Interviewer: The target is an ankyrin repeat protein from Rickettsia, and the sequence used here may be only one domain of it: MTTSNTGTRHPSYYASYAKITPKDYIISRLKALKAKIAKVNPMAIRDNKWSDLHIAVGSKEIKLVEALCNEKNINATDAKCRTPSELAILGHDLEIVKFLVQMGGKIGPNMYGWSAIHLAIKIGNV
The starting binder is a nanobody, numbered sequentially along its chain: EVQLVESGGGVVQPGGSLRLSCVASRITFGLGSMAWYRQTPGNQRDWLATILKSGNKVYADSVKGRFTVSRDNAKNTVYLQMNSLRPEDTALYYCRDQRRNYWGQGTLVTVSS

This is the structural model for those sequences.
């Protein structure tokens, strides 16, 4: 028995939804990024203490940042004591900075000068 | 293991409104960060909004101004108020526990004339 006619759409439309597994392009993409980093330097993630959110920010992938950000990792620090927000500022990723700051991301005293001014200009729409 | 159940989906005309609910059960310490996503056939799930335990909220540009996320921590429930609905909002809508990466089964929203 095919999927029943329970909605306003042709049954094949619902079959398309059913083929899209709920797991988990997010995990698959993160694994691929970690493998790419490890191919260059197998110890890099450990030695730099990069959380999954740090890796997502460094990849410049806003969709992965959106998917991985939560209350526990928003202000995690890497080996250089940088938060994910600080990495986004260093990478000049204004969309990611905006997202992380709105989520409560912190920017520590090591982020002086141009990056802070750039963020203020962008948020202020000047 | 957290169990998430979405409800409130249905058929609505363009310009209409719906309110989705996501009730969490099997939760010991209350809800943390919660998000809403939607999915159309053949595509990845698109992020729509996140709400932190603190109440901080962030929206995707495509829904900003039309959708509002809110939470009732006493009921372990997250809501998505959807206004000014358009045919392109037709999708399966999921809530997600961001920290534990746990998804509900989804509720279908159809916007058609």
């Amino acid at each position: 028995m095919t999927t029943s006619n329970t909605g306003t759409r042709h049954p094949s439309y619902y079959a398309s939804y059913a083929k899209i597994t709920p797991k988990d392009y997010i995990i698959s993409r993160l694994k691929a990024l970690k493998a790419k980093i490890a191919k260059v330097n197998p110890m890099a993630i450990r030695d730099n203490k990069w959380s999954d959110l740090h890796i997502a920010v460094g990849s410049k992938e806003i969709k992965l940042v959106e998917a991985l950000c939560n209350e526990k990792n928003i202000n995690a620090t890497d080996a250089k004591c940088r938060t994910p927000s600080e990495l986004a500022i260093l990478g000049h990723d204004l969309e990611i900075v905006k997202f992380l700051v709105q989520m409560g991301g912190k920017i520590g005293p090591n982020m002086y000068g141009w990056s802070a001014i750039h963020l203020a200009i962008k948020i202020g729409n000047v | 293991e957290v169990q998430l159940v979405e409800s409130g989906g249905g058929v609505v005309q363009p310009g209409g409104s719906l309110r989705l609910s996501c009730v969490a059960s099997r939760i010991t310490f209350g809800l943390g960060s919660m998000a809403w996503y939607r999915q159309t056939p053949g595509n990845q799930r698109d992020w729509l909004a996140t709400i932190l335990k603190s109440g901080n909220k962030v929206y995707a540009d495509s829904v900003k101004g039309r959708f509002t996320v809110s939470r009732d921590n006493a009921k372990n429930t997250v809501y998505l108020q959807m206004n000014s609905l358009r045919p392109e909002d037709t999708a399966l809508y999921y809530c997600r526990d961001q920290r534990r990466n746990y998804w509900g089964q989804g509720t279908l929203v159809t916007v058609s004339s």
The structures and the effects on binding discussed here are all computed, best read as reasonable guesses from a prediction model and not as laboratory results. The first step combines two mutations, L52→F + N101→I. L52 is in CDR2 and N101 in CDR3. What do they do?

Designer: Together they are expected to hurt affinity badly, so the starting design stands. Before the change, L52 packs against the target's M103, and N101 hydrogen-bonds to the target's D24. With F52 and I101 in place, the model no longer settles on a reliable way for the two proteins to dock. Isoleucine's side chain cannot hydrogen-bond, so the link to D24 could not survive, but the two mutations came as a pair and the blame can't be divided between them.

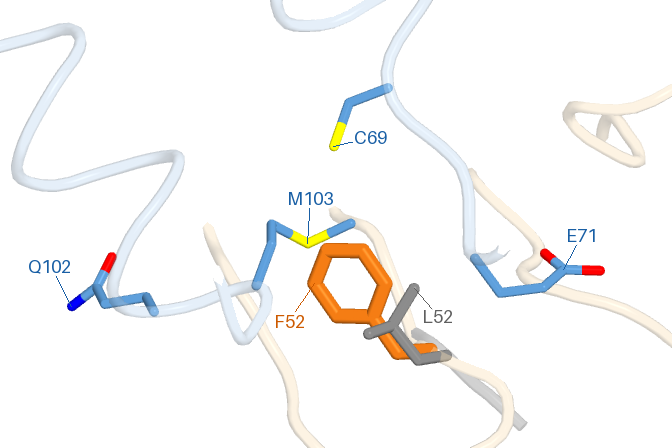
Close-up of L52→F, the variant laid onto the earlier design's pose, with the old side chain in gray, the new one in orange and the target's C69, E71, Q102 and M103 in blue. Each close-up shows one of several predicted models, with close polar atoms joined by dashes; a bond that most other predictions lack is treated as absent in the text.

Interviewer: The next step goes back to the starting design and makes one mutation in CDR3, Q98→F. Glutamine is polar and phenylalanine is a greasy aromatic. How does that go?

Designer: It is expected to enhance affinity by a large margin, and F98 is carried forward. In the starting design, the side chain of Q98 hydrogen-bonds to the backbone of the target's E66. F98 instead packs on C69, N70, E71 and M103, and its backbone pairs with the backbone of E71. The likely reason is that a large hydrophobic side chain gains more from this surface than a polar one does. The whole binder also shifts, though, so F98 is not the only thing that changes. Q39 and R45, both in the framework, now hydrogen-bond to the backbone of the target's Y17 and I20, and W103 packs on P22, while S33 gives up some of its hydrogen bonding to E71.

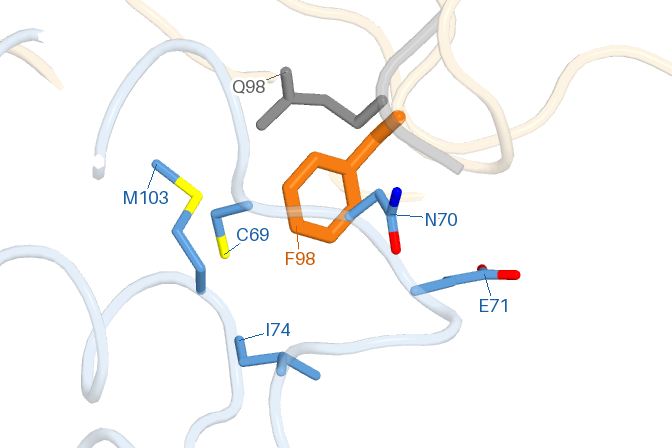
Close-up of Q98→F, the old binder laid onto the new pose, with the target's C69, N70, E71, I74 and M103.

Interviewer: The same position is then changed again, F98→Y. That adds a single hydroxyl group to the ring. Does it matter?

Designer: It is expected to reduce affinity severely, so F98 stays. Y98 keeps every contact that F98 makes: the packing on C69, N70, E71 and M103, and the backbone pairing with E71. The visible differences are in the framework, where Q39 and R45 lose their hydrogen bonds to the backbone of Y17 and I20, and L108 no longer packs on the target's Y13. One plausible reading is that the extra polar group is unwelcome among these contacts, but the contacts at position 98 itself don't show why the drop is so large.

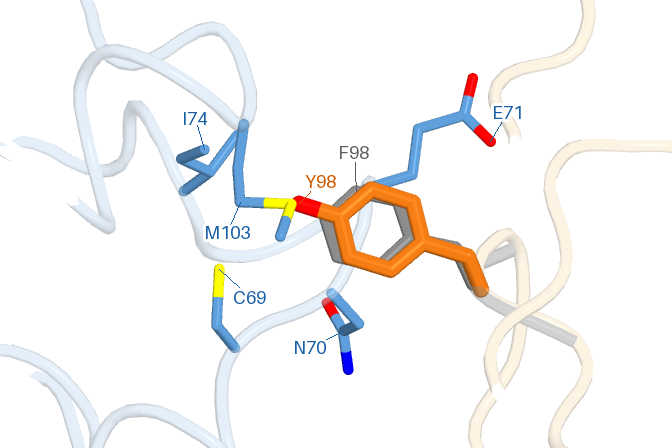
Close-up of F98→Y, with the target's C69, N70, E71, I74 and M103.

Interviewer: Next comes a pair, F29→S + K53→S, on the design that carries F98. One is in CDR1, the other in CDR2. What do they touch?

Designer: Nothing steadily, before or after, and yet the pair is expected to help. The gain is plain, and S29 and S53 both join the best design so far. One mutation removes a greasy aromatic and the other a positive charge, each replaced by a small polar side chain. The framework contacts rearrange a little: Q39 now packs on Y17 and hydrogen-bonds to the backbone of I20, P41 packs on S16, and R45 lets go of I20. Those small shifts don't really account for the improvement, and nothing here says which serine matters more.

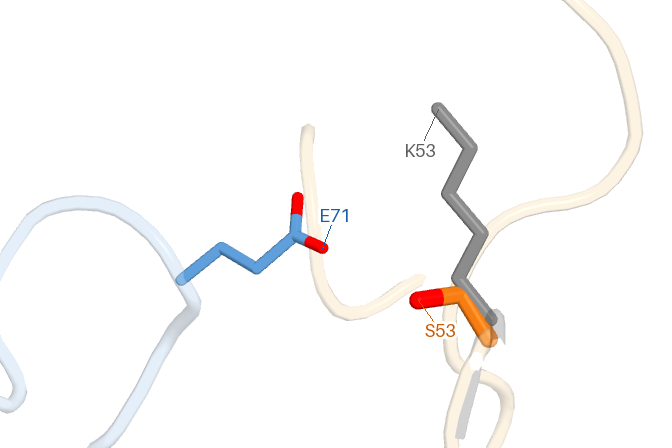
Close-up of K53→S, with the target's E71.

Interviewer: L52 and N101 then come back together with different replacements, L52→R + N101→K. Both new side chains are long and positively charged. What is the result?

Designer: The pair is expected to reduce affinity, clearly but not drastically, and it is dropped. In the best design so far, L52 packs on M103, while N101 only grazes the target's N70. R52 gives up the packing and hydrogen-bonds to the backbone of Q102 instead, and K101 grazes N70 just as asparagine did. The exchange at position 52 may be a poor one, since a charged side chain replaces a hydrophobic one beside a methionine. K101 could still share the blame.

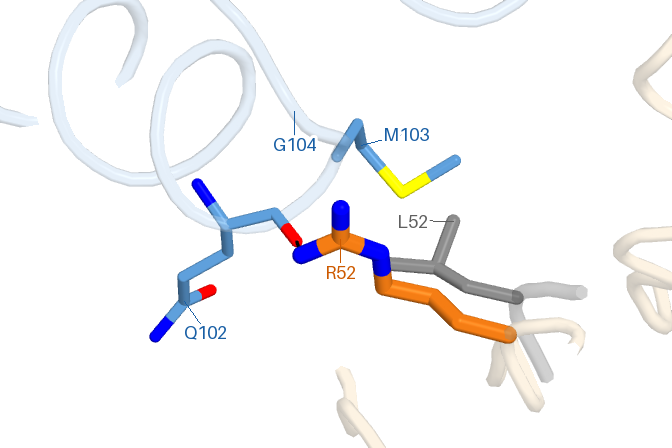
Close-up of L52→R, with the target's Q102, M103 and G104.

Interviewer: Position 98 is tried once more, this time as F98→E, which puts a negative charge where the phenylalanine was. How does it fare?

Designer: It is expected to hurt affinity badly, and F98 remains. Phenylalanine packs here on C69, N70 and M103, with its backbone paired to that of E71. With glutamate, the model finds no dependable docked arrangement at all. Charge offers a likely reason: the new side chain is acidic, and so is the target's E71 close by, while the hydrophobic packing is lost.

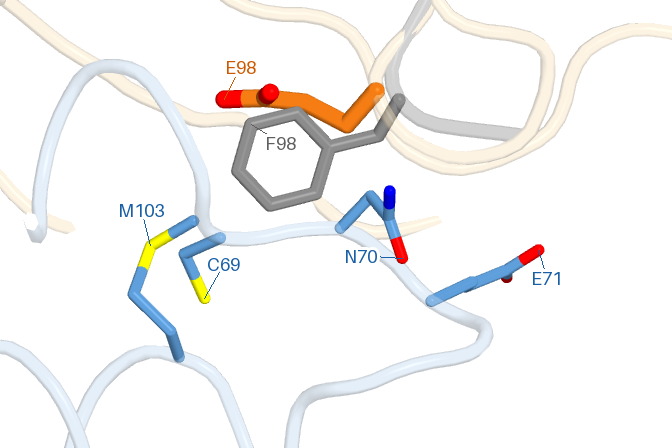
Close-up of F98→E, the variant laid onto the earlier design's pose, with the target's C69, N70, E71 and M103.

Interviewer: Now to T50, in CDR2, a small side chain that packs on M103. The mutation is T50→K. Does the extra reach help?

Designer: No, it is expected to reduce affinity severely, so T50 is kept. On paper K50 does more than threonine, because it still packs on M103 and adds a hydrogen bond to that residue's backbone. Around it, however, L52 loses its own packing on M103, and Q39 loses its contacts with Y17 and I20. A long, charged side chain probably takes up room that its neighbor L52 was using.

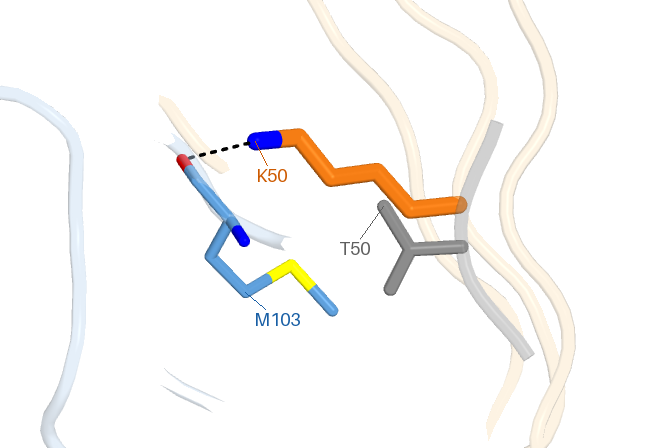
Close-up of T50→K, with the target's M103.

Interviewer: The following step keeps to that position but takes away the charge: T50→L. Leucine is greasy, and so is the methionine it faces. Is that a better match?

Designer: It is also expected to hurt affinity badly, and threonine stays. L50 packs on M103 as T50 does, but the binder as a whole moves. Q39 loses its hydrogen bond to the backbone of I20, P41 comes away from S16, and Q44 from Y25. Since leucine suits methionine chemically, its greater bulk is the likelier problem.

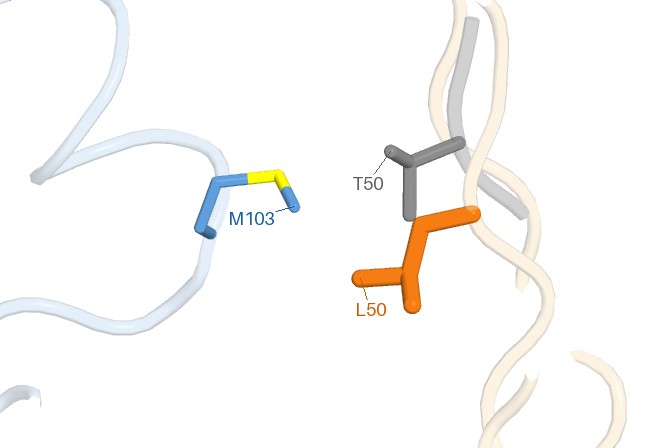
Close-up of T50→L, with the target's M103.

Interviewer: Another pair follows, S53→D + R99→P, one mutation in CDR2 and one in CDR3. What do they change?

Designer: Together they are expected to reduce affinity by a large margin, and neither is kept. Residue 53 has no steady contact with the target as serine or as aspartate. R99 lightly touches the target's E71 and K72, whereas P99 packs on E71. Elsewhere L52 loses M103 and P41 loses S16. Proline removes a positive charge near the acidic E71, which may cost something, but with both mutations made at once neither can be singled out.

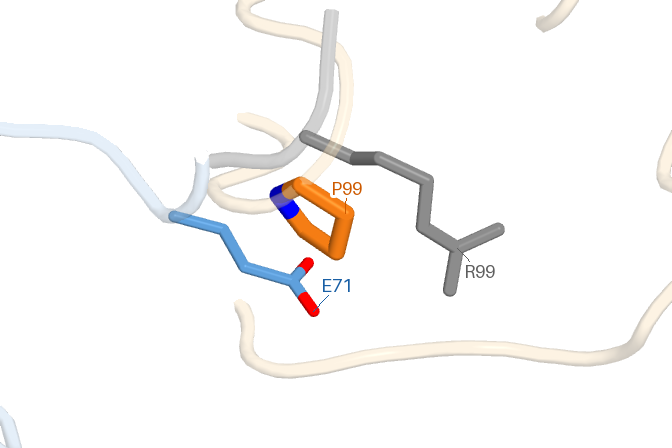
Close-up of R99→P, with the target's E71.

Interviewer: T50 comes up again, as T50→H. Histidine is a polar ring, larger than threonine. What happens?

Designer: It is expected to hurt affinity badly, so T50 stays. H50 keeps the packing on M103, and the framework's W47 now joins it there. In exchange, both L52 and F98 lose their own packing on M103, and P41 loses S16. As with lysine and leucine, the simplest inference is size: a bigger side chain at 50 seems to disturb the others that share this methionine.

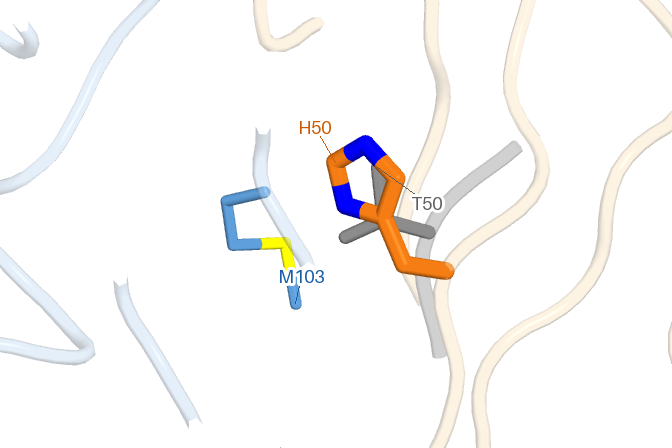
Close-up of T50→H, with the target's M103.

Interviewer: V58, at the far end of CDR2, packs on Q102 of the target. The mutation is V58→N, and it puts a polar side chain next to a polar residue. Is that useful?

Designer: It is expected to reduce affinity, a plain loss though not among the worst, and V58 is retained. N58 still packs on Q102 and gains a hydrogen bond to its backbone. Meanwhile L52 loses M103 and P41 loses S16. The added hydrogen bond apparently doesn't pay for the hydrophobic side chain that was given up.

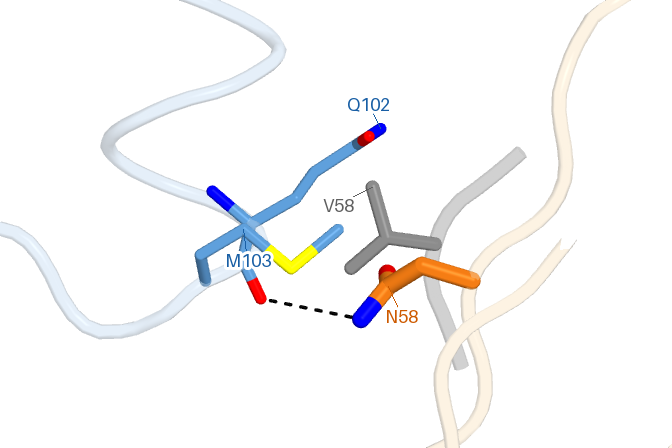
Close-up of V58→N, with the target's Q102 and M103.

Interviewer: N101 now changes on its own, N101→D. The size hardly differs, but the side chain becomes negatively charged. Does the model notice?

Designer: It does: the mutation is expected to help, by a clear margin, and D101 joins the best design so far. The contacts say little about why. Asparagine and aspartate both just graze the target's N70, and no other contact is reported to change. The added negative charge is the obvious difference, but what it acts on can't be read from this interface.

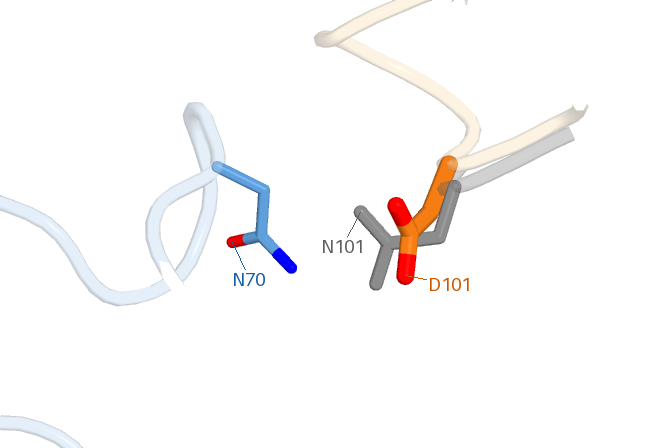
Close-up of N101→D, with the target's N70.

Interviewer: R96, in CDR3, has a long side chain that hydrogen-bonds to the backbone of the target's A67 and C69. The mutation is R96→P. What follows?

Designer: It is expected to hurt affinity badly, and R96 stays. No trustworthy docked arrangement comes out of the model with proline there. Proline's side chain can't form hydrogen bonds, so the links to A67 and C69 have no replacement, which is a likely part of the loss.

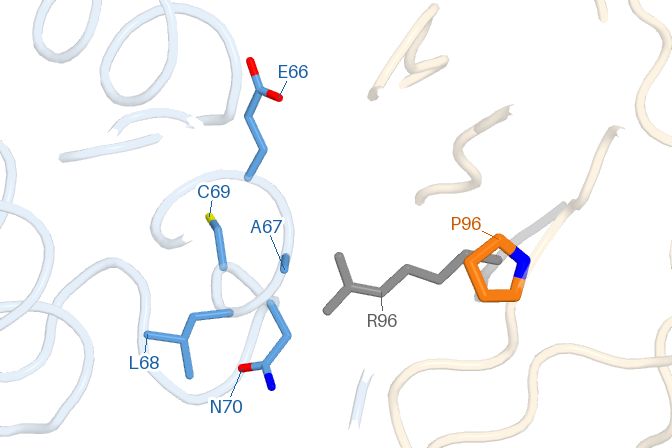
Close-up of R96→P, the variant laid onto the earlier design's pose, with the target's E66, A67, L68, C69 and N70.

Interviewer: Position 50 returns with T50→M, a flexible, uncharged side chain set against the target's own methionine. Does that fit?

Designer: Again it is expected to reduce affinity severely, and threonine holds. M50 packs on M103, but the binder shifts. Y37 now packs on E66, and R45 reaches I20 and Y25, while Q39 loses its hydrogen bonds to the backbone of both Y17 and I20. Methionine is hydrophobic, so size is once more the likelier fault.

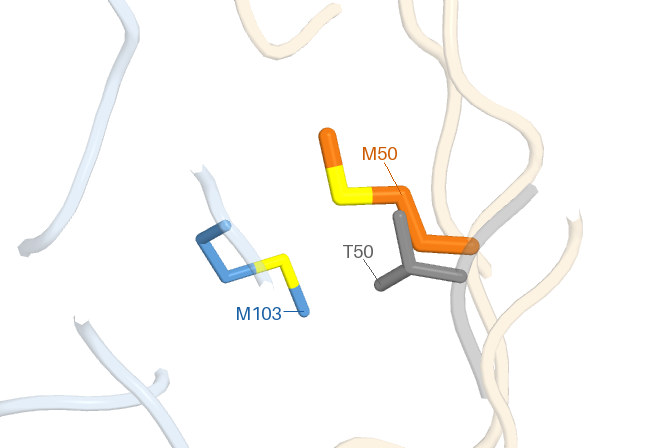
Close-up of T50→M, with the target's M103.

Interviewer: Next is L52 by itself, L52→Y. An aromatic ring could in principle cover more of M103. Does it?

Designer: It doesn't, and the mutation is expected to hurt affinity badly, so L52 is kept. Where leucine packs on M103, Y52 only brushes M103 and G104, and the whole binder moves. The larger, more polar ring seems not to fit where leucine does.

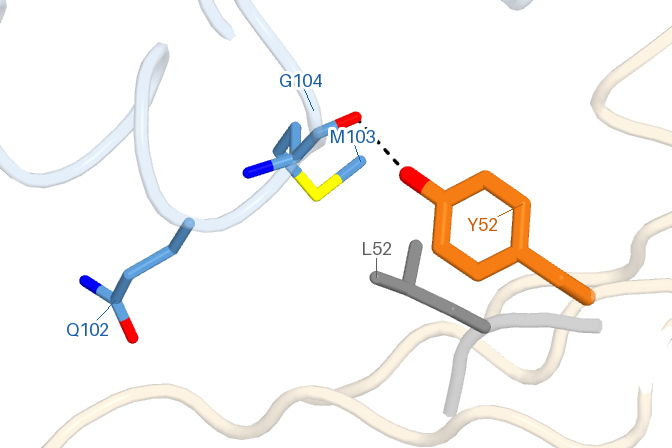
Close-up of L52→Y, with the target's Q102, M103 and G104.

Interviewer: Then a pair, S33→T + R96→A. S33 is in CDR1 and hydrogen-bonds to the target's E71. What is the verdict?

Designer: The two together are expected to reduce affinity by a large margin, and both are set aside. The model loses any clear docked arrangement. Threonine keeps a hydroxyl group, so it could in principle still bond to E71, whereas alanine can't replace the hydrogen bonds that R96 makes to A67 and C69. That points toward R96→A, but the pair alone doesn't prove it.

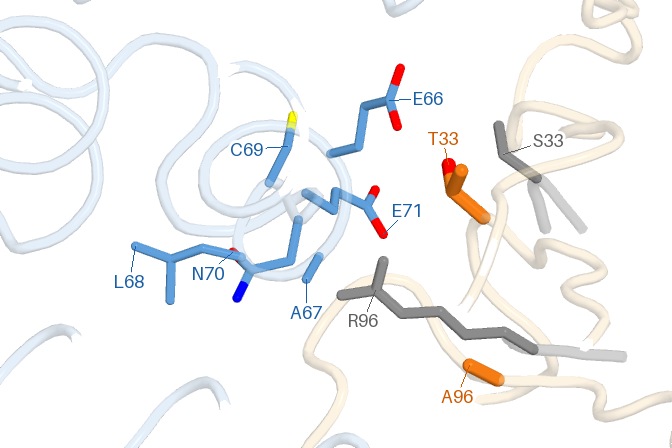
Close-up of R96→A and S33→T, with the target's E66, A67, L68, C69, N70 and E71.

Interviewer: The next step makes R96→A alone, with S33 left as it was. Does that separate the two?

Designer: Partly. R96→A by itself is expected to hurt affinity badly, again with no dependable docking, so R96 remains. Losing the arginine is enough to cause a large predicted drop, most likely because its hydrogen bonds to the backbone of A67 and C69 go with it. What S33→T does alone is still unknown.

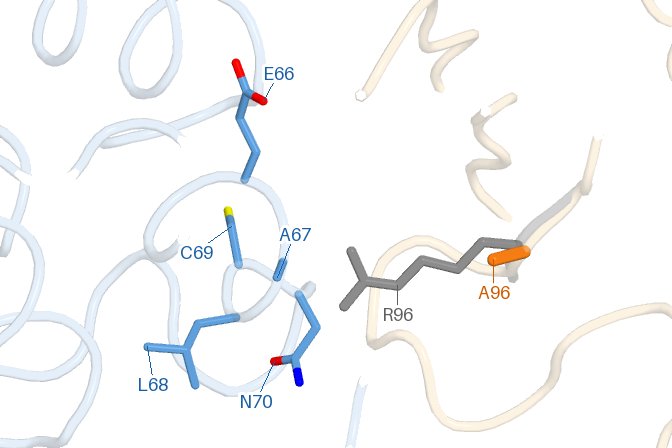
Close-up of R96→A, the variant laid onto the earlier design's pose, with the target's E66, A67, L68, C69 and N70.

Interviewer: Which design is the best at the end, then?

Designer: The one that carries Q98→F, F29→S, K53→S and N101→D. It is expected to bind far better than the starting design, and its sequence is: EVQLVESGGGVVQPGGSLRLSCVASRITSGLGSMAWYRQTPGNQRDWLATILSSGNKVYADSVKGRFTVSRDNAKNTVYLQMNSLRPEDTALYYCRDFRRDYWGQGTLVTVSS

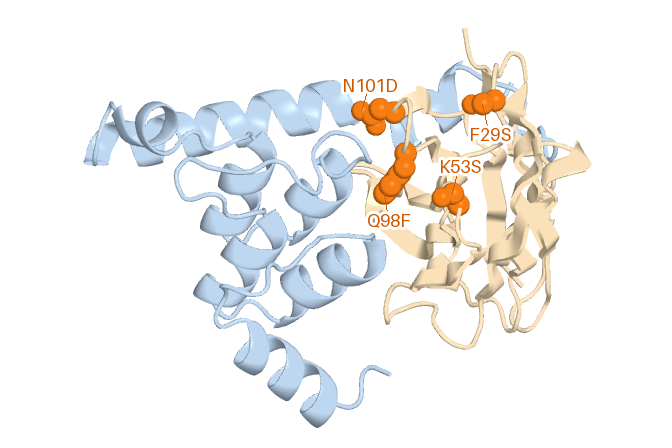
The whole final complex, with the target in pale blue, the binder in pale orange and the side chains that differ from the start shown as orange spheres.

Interviewer: What does this target want from a binder?

Designer: The predictions favor a hydrophobic center with hydrogen bonds around it. Position 98 wants phenylalanine, packed on N70 and M103; glutamine, tyrosine and glutamate are all predicted to be much worse. Position 50 wants a small side chain, because lysine, leucine, histidine and methionine all still touch M103 and all are expected to hurt badly. Position 52 favors leucine: tyrosine fails alone, while phenylalanine and arginine were tried only alongside changes at 101. Valine at 58 is preferred to asparagine.

R96 should stay, since its side chain holds the backbone of A67 and C69, and neither proline nor alanine can do that. S33 bonds to E71, but its own importance is untested. The framework contributes too: Q39 reaches Y17 and I20, L92 and L108 pack on the target's tyrosines, and D46 and D61 form salt bridges with K63 and K98. None of those framework positions was varied.

Away from the main contacts, aspartate at 101 is favored, as are the serines at 29 and 53, though those two were only tested together and the contacts explain none of these gains. The things to avoid are bulk at 50, polar or charged replacements at 98, and the loss of R96. A new hydrogen bond is also no guarantee: K50 and N58 each gain one, and both are still predicted to bind less well.